The surface this nanobody covers is a mostly helical patch on a DUF6953 family protein from Mycobacteriales, bordered by the protein's N-terminal tail and a loop near its other end. It mixes hydrophobic side chains with charged ones. All structures and binding effects described here come from computation, and none has been measured in a laboratory.

Target sequence: MSTTKEDIACWMIKQFDDQRTISQYAMVTRIKKTFGPEWVYKNENGNPAIHKGVLAEFRKLHNGSIVWDKSYRQWKDTRNKEN

Starting nanobody: QVQLVETGGGSVQAGDSLTLSCAASERISDFLAMGWYRQVPGKEREPVAALYWAADRTNYADSVEGRFTISRDNAKNTMYLRMSSLKPEDTAVYYCAAYWISSSGQREEYWGQGTQVTVSS

Residues are numbered sequentially along each chain, without an antibody numbering scheme. All substitutions are in the nanobody, whose binding loops are CDR1, CDR2 and CDR3. The starting design has no reliably modelled position on the target, and each mutant is built on, and compared with, the best design so far.

Problem: What does W53->I + R57->Y in CDR2, joined by E109->D in CDR3, do to the starting design?

Solution: Predicted affinity increases greatly, and all three substitutions are carried forward. The nanobody now takes up a defined position, with Y57 against the target's L61, I53 grazing its C10 and D109 grazing its M1. An aromatic ring plausibly suits leucine better than a charged arginine does, but no substitution can be credited separately.

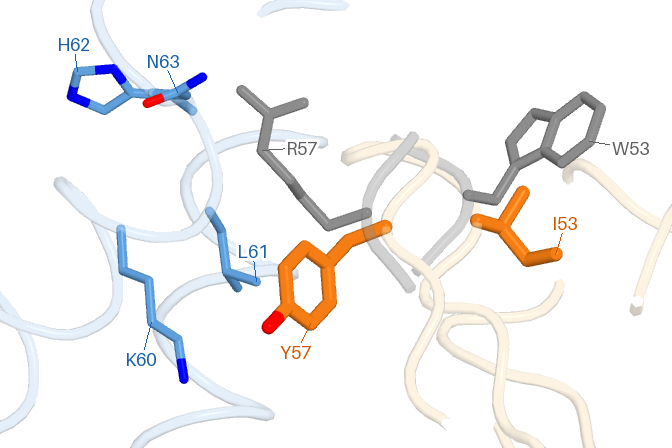
R57->Y and W53->I near target residues K60, L61, H62 and N63, with old side chains gray, new ones orange and the target's residues blue. Here and below, any dashes link polar atoms that lie close in one sampled model; some don't hold up in repeat predictions, and the text doesn't count them.

Problem: How does the complex respond to A33->I in CDR1?

Solution: This mutant is predicted to destabilize it severely. A33 has no consistent contact with the target, and with isoleucine the binding arrangement becomes uncertain. No lost contact of A33 explains this; the larger side chain may fit poorly among its present neighbours.

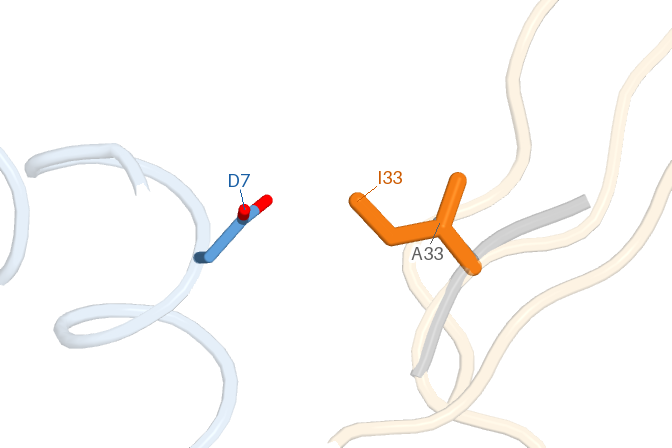
A33->I with the target's D7.

Problem: What if a CDR3 substitution accompanies it, in A33->I + S103->P?

Solution: Predicted affinity is far lower. Neither original residue touches the target steadily, and the mutant has no dependable placement. Proline does not make up for the isoleucine.

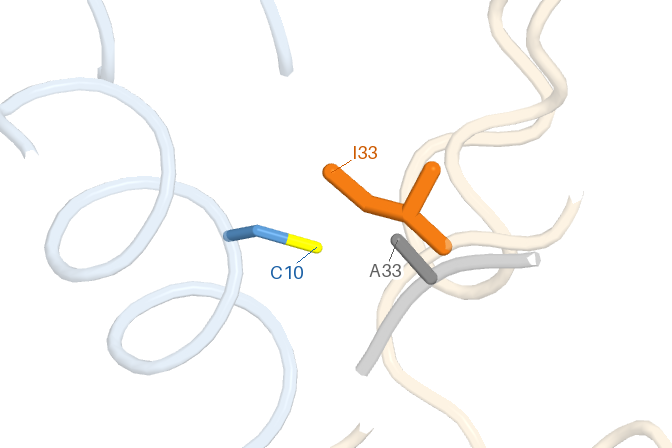
A33->I with the target's C10.

Problem: How does Y99->N + W100->R + S103->P, all in CDR3, fare?

Solution: It is expected to reduce affinity, and no clear complex emerges. Of the replaced residues, only Y99 engages the target, lying against D7 and hydrogen bonding to it. Losing that ring may matter, though the three effects are entangled.

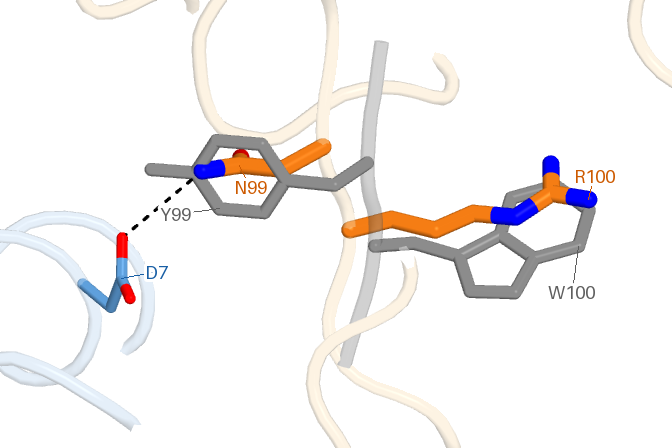
Y99->N and W100->R with the target's D7.

Problem: What follows from Y99->P alone?

Solution: Predicted affinity decreases sharply, and the nanobody's position is unresolved. Proline cannot donate a hydrogen bond to the target's D7 as tyrosine does, and it also constrains the backbone. Either could account for the loss.

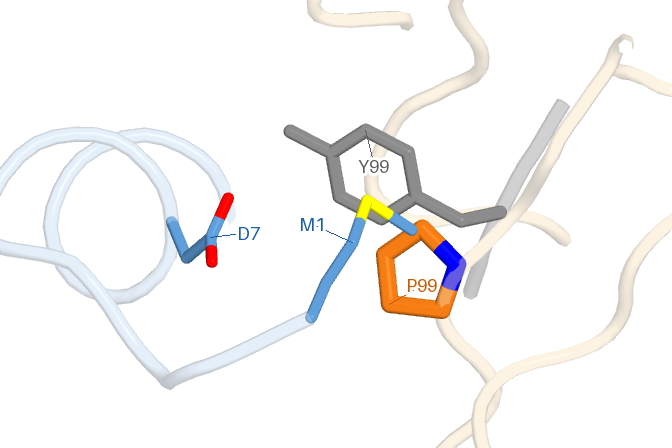
Y99->P with the target's M1 and D7.

Problem: What is the effect of Y57->S in CDR2 with D109->N in CDR3?

Solution: The pair is predicted to destabilize the complex, whose geometry becomes doubtful. Y57 rests on the target's L61, while D109 only brushes its M1. Serine offers little surface to a leucine, making it the likelier, though unproven, cause.

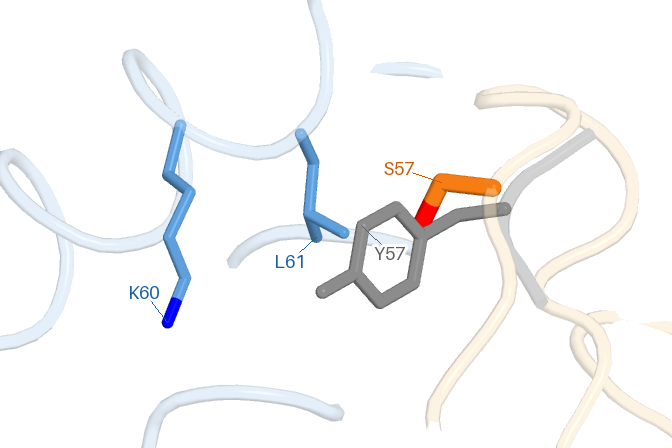
Y57->S with the target's K60 and L61.

Problem: What about Y52->K in CDR2, again with D109->N?

Solution: Predicted affinity is lower. Like the tyrosine, K52 lies against the target's E6 and C10, and it adds contact with L61 and a salt bridge to E6. N109 still brushes the target's M1. These contacts do not explain the decline, although an exposed salt bridge often gains little because both charges must shed water.

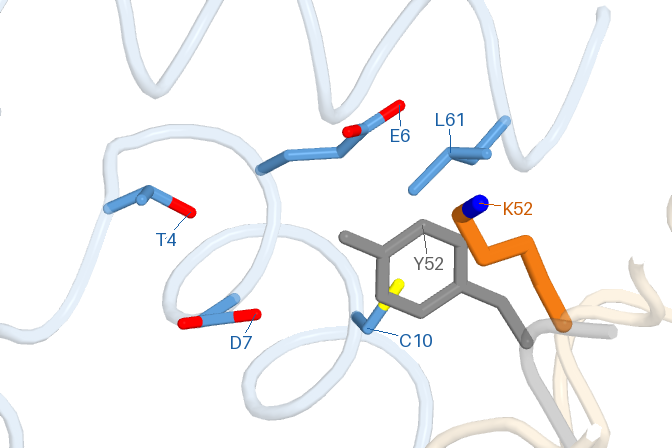
Y52->K with the target's T4, E6, D7, C10 and L61.

Problem: How does the CDR3 pair Y99->E + G105->Y affect binding?

Solution: It is expected to reduce affinity greatly, leaving no trustworthy arrangement. Glutamate puts a negative charge where Y99 hydrogen bonds to the target's acidic D7. Tyrosine adds bulk where G105 skims the target's T3, T34 and F35. Repulsion and crowding are both plausible.

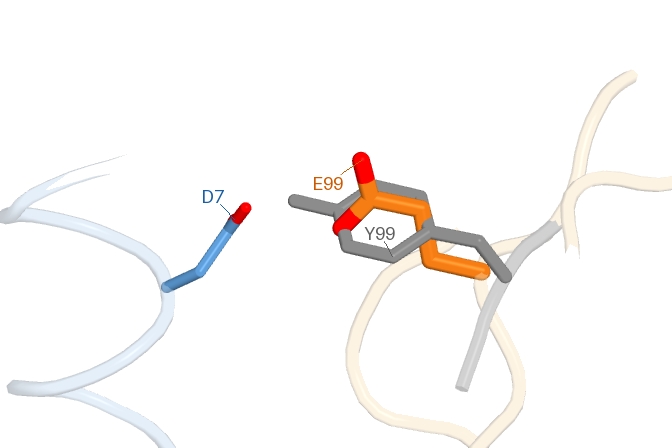
Y99->E with the target's D7, the mutant being superimposed on the earlier design's position.

Problem: What does S103->P do by itself?

Solution: Predicted affinity decreases. S103 makes no lasting contact, and P103 only just reaches the target's T34. That touch hardly explains the result; proline may restrict CDR3 unfavorably.

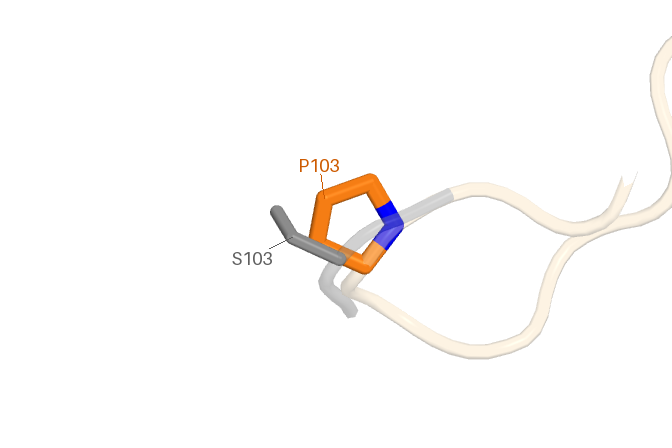
S103->P, with no target residue close enough to be drawn.

Problem: Where does I101->Y + G105->S, in CDR3, lead?

Solution: This mutant is predicted to destabilize the complex. I101 sits against the target's W11 and F35, whereas Y101 meets T34 and F35, leaving W11. S105 settles against T34, which glycine only skims. Elsewhere the nanobody's Y52 gains contact with the target's D7, but its R107 leaves M1, and its A54 loses both contact with I13 and a backbone hydrogen bond to R79. The larger residues seem to shift the whole interface.

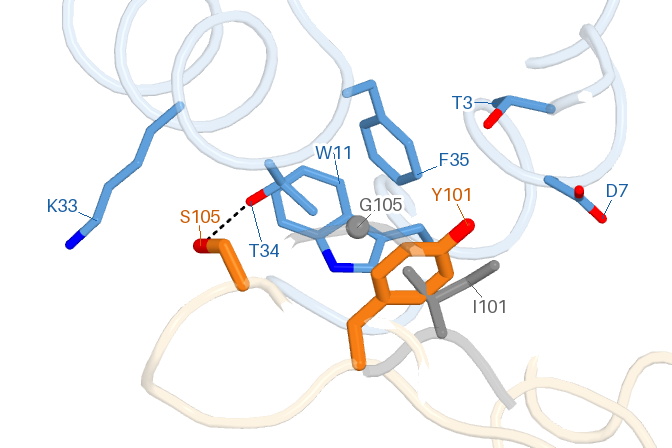
I101->Y and G105->S with the target's T3, D7, W11, K33, T34 and F35.

Problem: What happens with A33->I + S103->P + E108->L, spanning CDR1 and CDR3?

Solution: Predicted affinity is much lower, and the binding mode is unclear. None of the replaced residues holds the target steadily, so direct contacts give no explanation. Leucine at 108 does not rescue the other two substitutions.

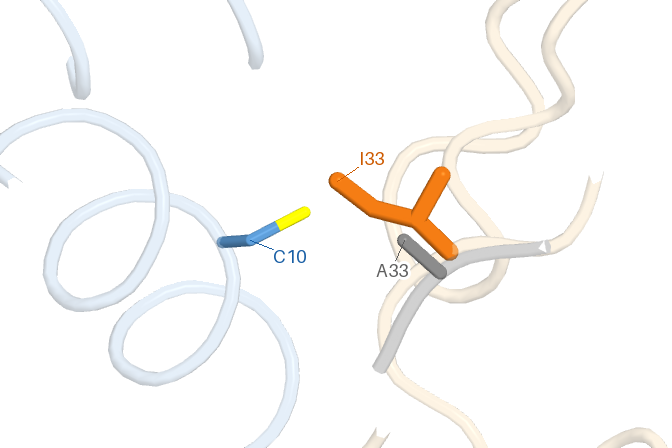
A33->I with the target's C10.

Problem: What does Y99->N do on its own?

Solution: It is predicted to destabilize the complex strongly, leaving the nanobody without a settled position. Asparagine can donate a hydrogen bond, but it is much shorter than tyrosine. In these surroundings it may be unable to replace the ring against the target's D7.

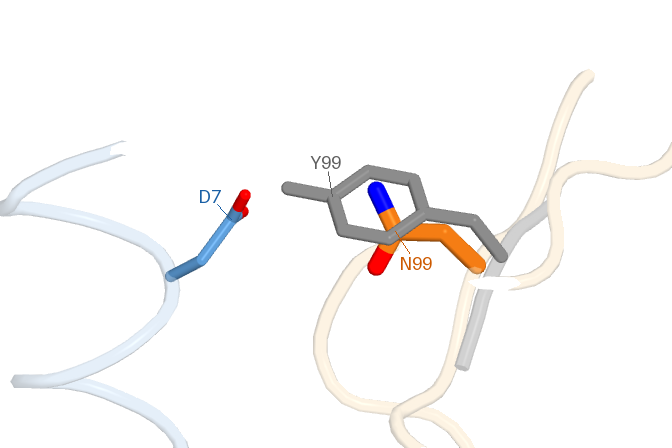
Y99->N with the target's D7.

Problem: What comes of L32->I + Y57->H + G105->L, one substitution in each CDR?

Solution: Predicted affinity decreases steeply, with no convincing complex. L32 nestles against the target's D7, C10 and W11, Y57 covers its L61, and G105 lies near its T3, T34 and F35. Altered branching, a smaller polar ring or added bulk could each disturb the fit.

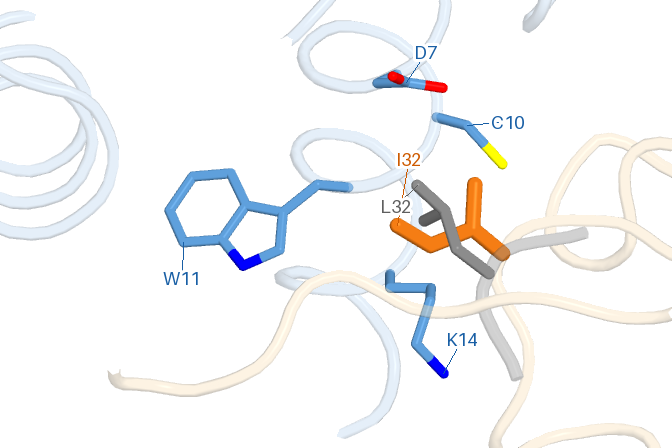
L32->I with the target's D7, C10, W11 and K14.

Problem: And S29->T + A55->N + Y99->L, also spread across the three loops?

Solution: The mutant is expected to reduce affinity substantially, and its placement is uncertain. S29 bonds to the target's K14 through its backbone, which threonine could in principle preserve. However, asparagine brings a polar group where A55 meets the target's L61, and leucine cannot hydrogen bond to its D7. The blame cannot be divided.

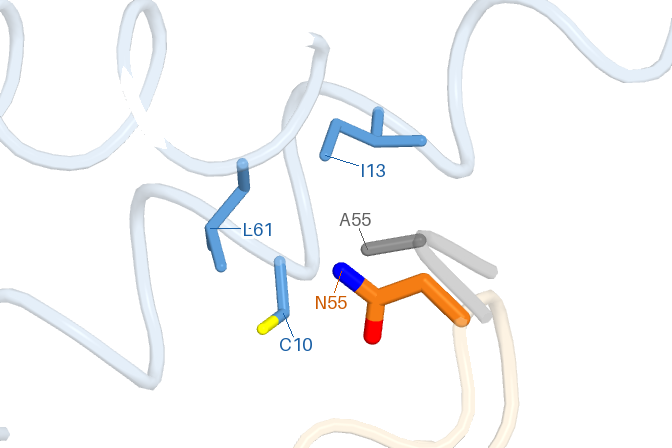
A55->N with the target's C10, I13 and L61.

Problem: How does Y57->K in CDR2 combine with Y99->N + S102->T in CDR3?

Solution: Predicted affinity is far lower, and no firm arrangement appears. The rings facing the target's L61 and D7 are both removed, while S102 has only a glancing contact with its T34 to lose. Y99->N alone already gives a large drop, so this says little about the other two.

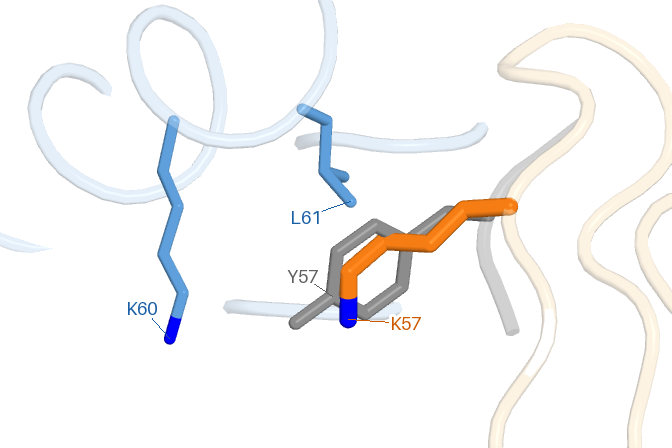
Y57->K with the target's K60 and L61.

Problem: What results from A33->I in CDR1 together with Y99->N in CDR3?

Solution: The pair is predicted to stabilize the complex, and this becomes the best design so far. I33 reaches the target's E6, which alanine does not, and N99 keeps the hydrogen bond to D7. The nanobody's Y52 also gains contact with the target's L61, and its R107 with D7. Each substitution alone is strongly unfavorable, so they depend on each other. Perhaps shrinking residue 99 makes room for isoleucine, which fills space the ring vacates.

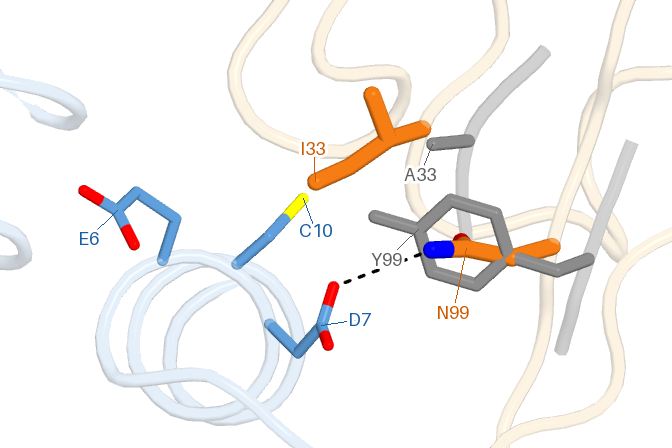
Y99->N and A33->I with the target's E6, D7 and C10.

Problem: On this background, what does W100->R in CDR3 do?

Solution: It is expected to enhance affinity, and it is kept. Neither tryptophan nor arginine contacts the target consistently here, so any benefit is presumably indirect, perhaps through the shape or charge of CDR3.

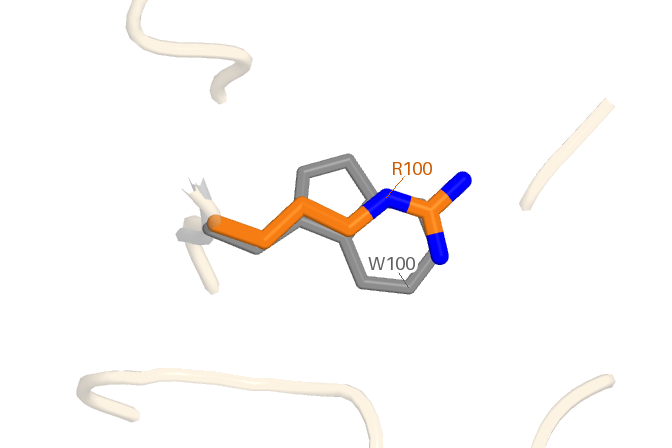
W100->R, with no target residue near enough to be drawn.

The best design overall carries A33->I + W53->I + R57->Y + Y99->N + W100->R + E109->D. Its predicted affinity is far higher than that of the start, and its interface is modelled with confidence.

Final nanobody: QVQLVETGGGSVQAGDSLTLSCAASERISDFLIMGWYRQVPGKEREPVAALYIAADYTNYADSVEGRFTISRDNAKNTMYLRMSSLKPEDTAVYYCAANRISSSGQREDYWGQGTQVTVSS

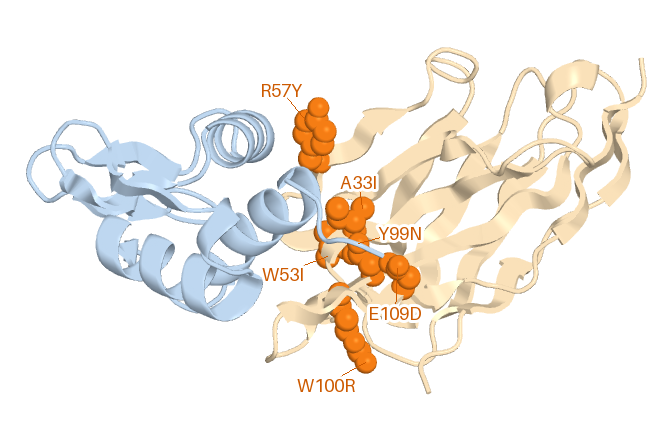
The whole final complex, with the target pale blue, the nanobody pale orange and side chains that differ from the start as orange spheres.

Against this target, the predictions favor hydrophobic cover for C10, W11, I13, F35 and L61. The nanobody's L32 and I33 meet C10, and L32 and I101 meet W11, with I101 also reaching F35. Aromatic Y52 and Y57 lie against the target's L61, while small A54 and A55 fit against its I13.

The favored polar contacts center on the target's D7, which takes a hydrogen bond from the nanobody's N99 and a salt bridge from its R107. R107 also lies against the target's M1 and bonds to the backbone of S2. The backbones of the nanobody's S29 and A54 hold the target's K14 and R79, respectively.

The predictions favor keeping a hydrogen bond donor at nanobody position 99, adopting I33 and N99 only together, and placing arginine at 100 in that setting. They argue against proline at 99 or 103. More tentatively, since these changes were tested only in combinations, they discourage an acid facing the target's D7, replacing the tyrosines at 52 and 57, and enlarging I101 or G105.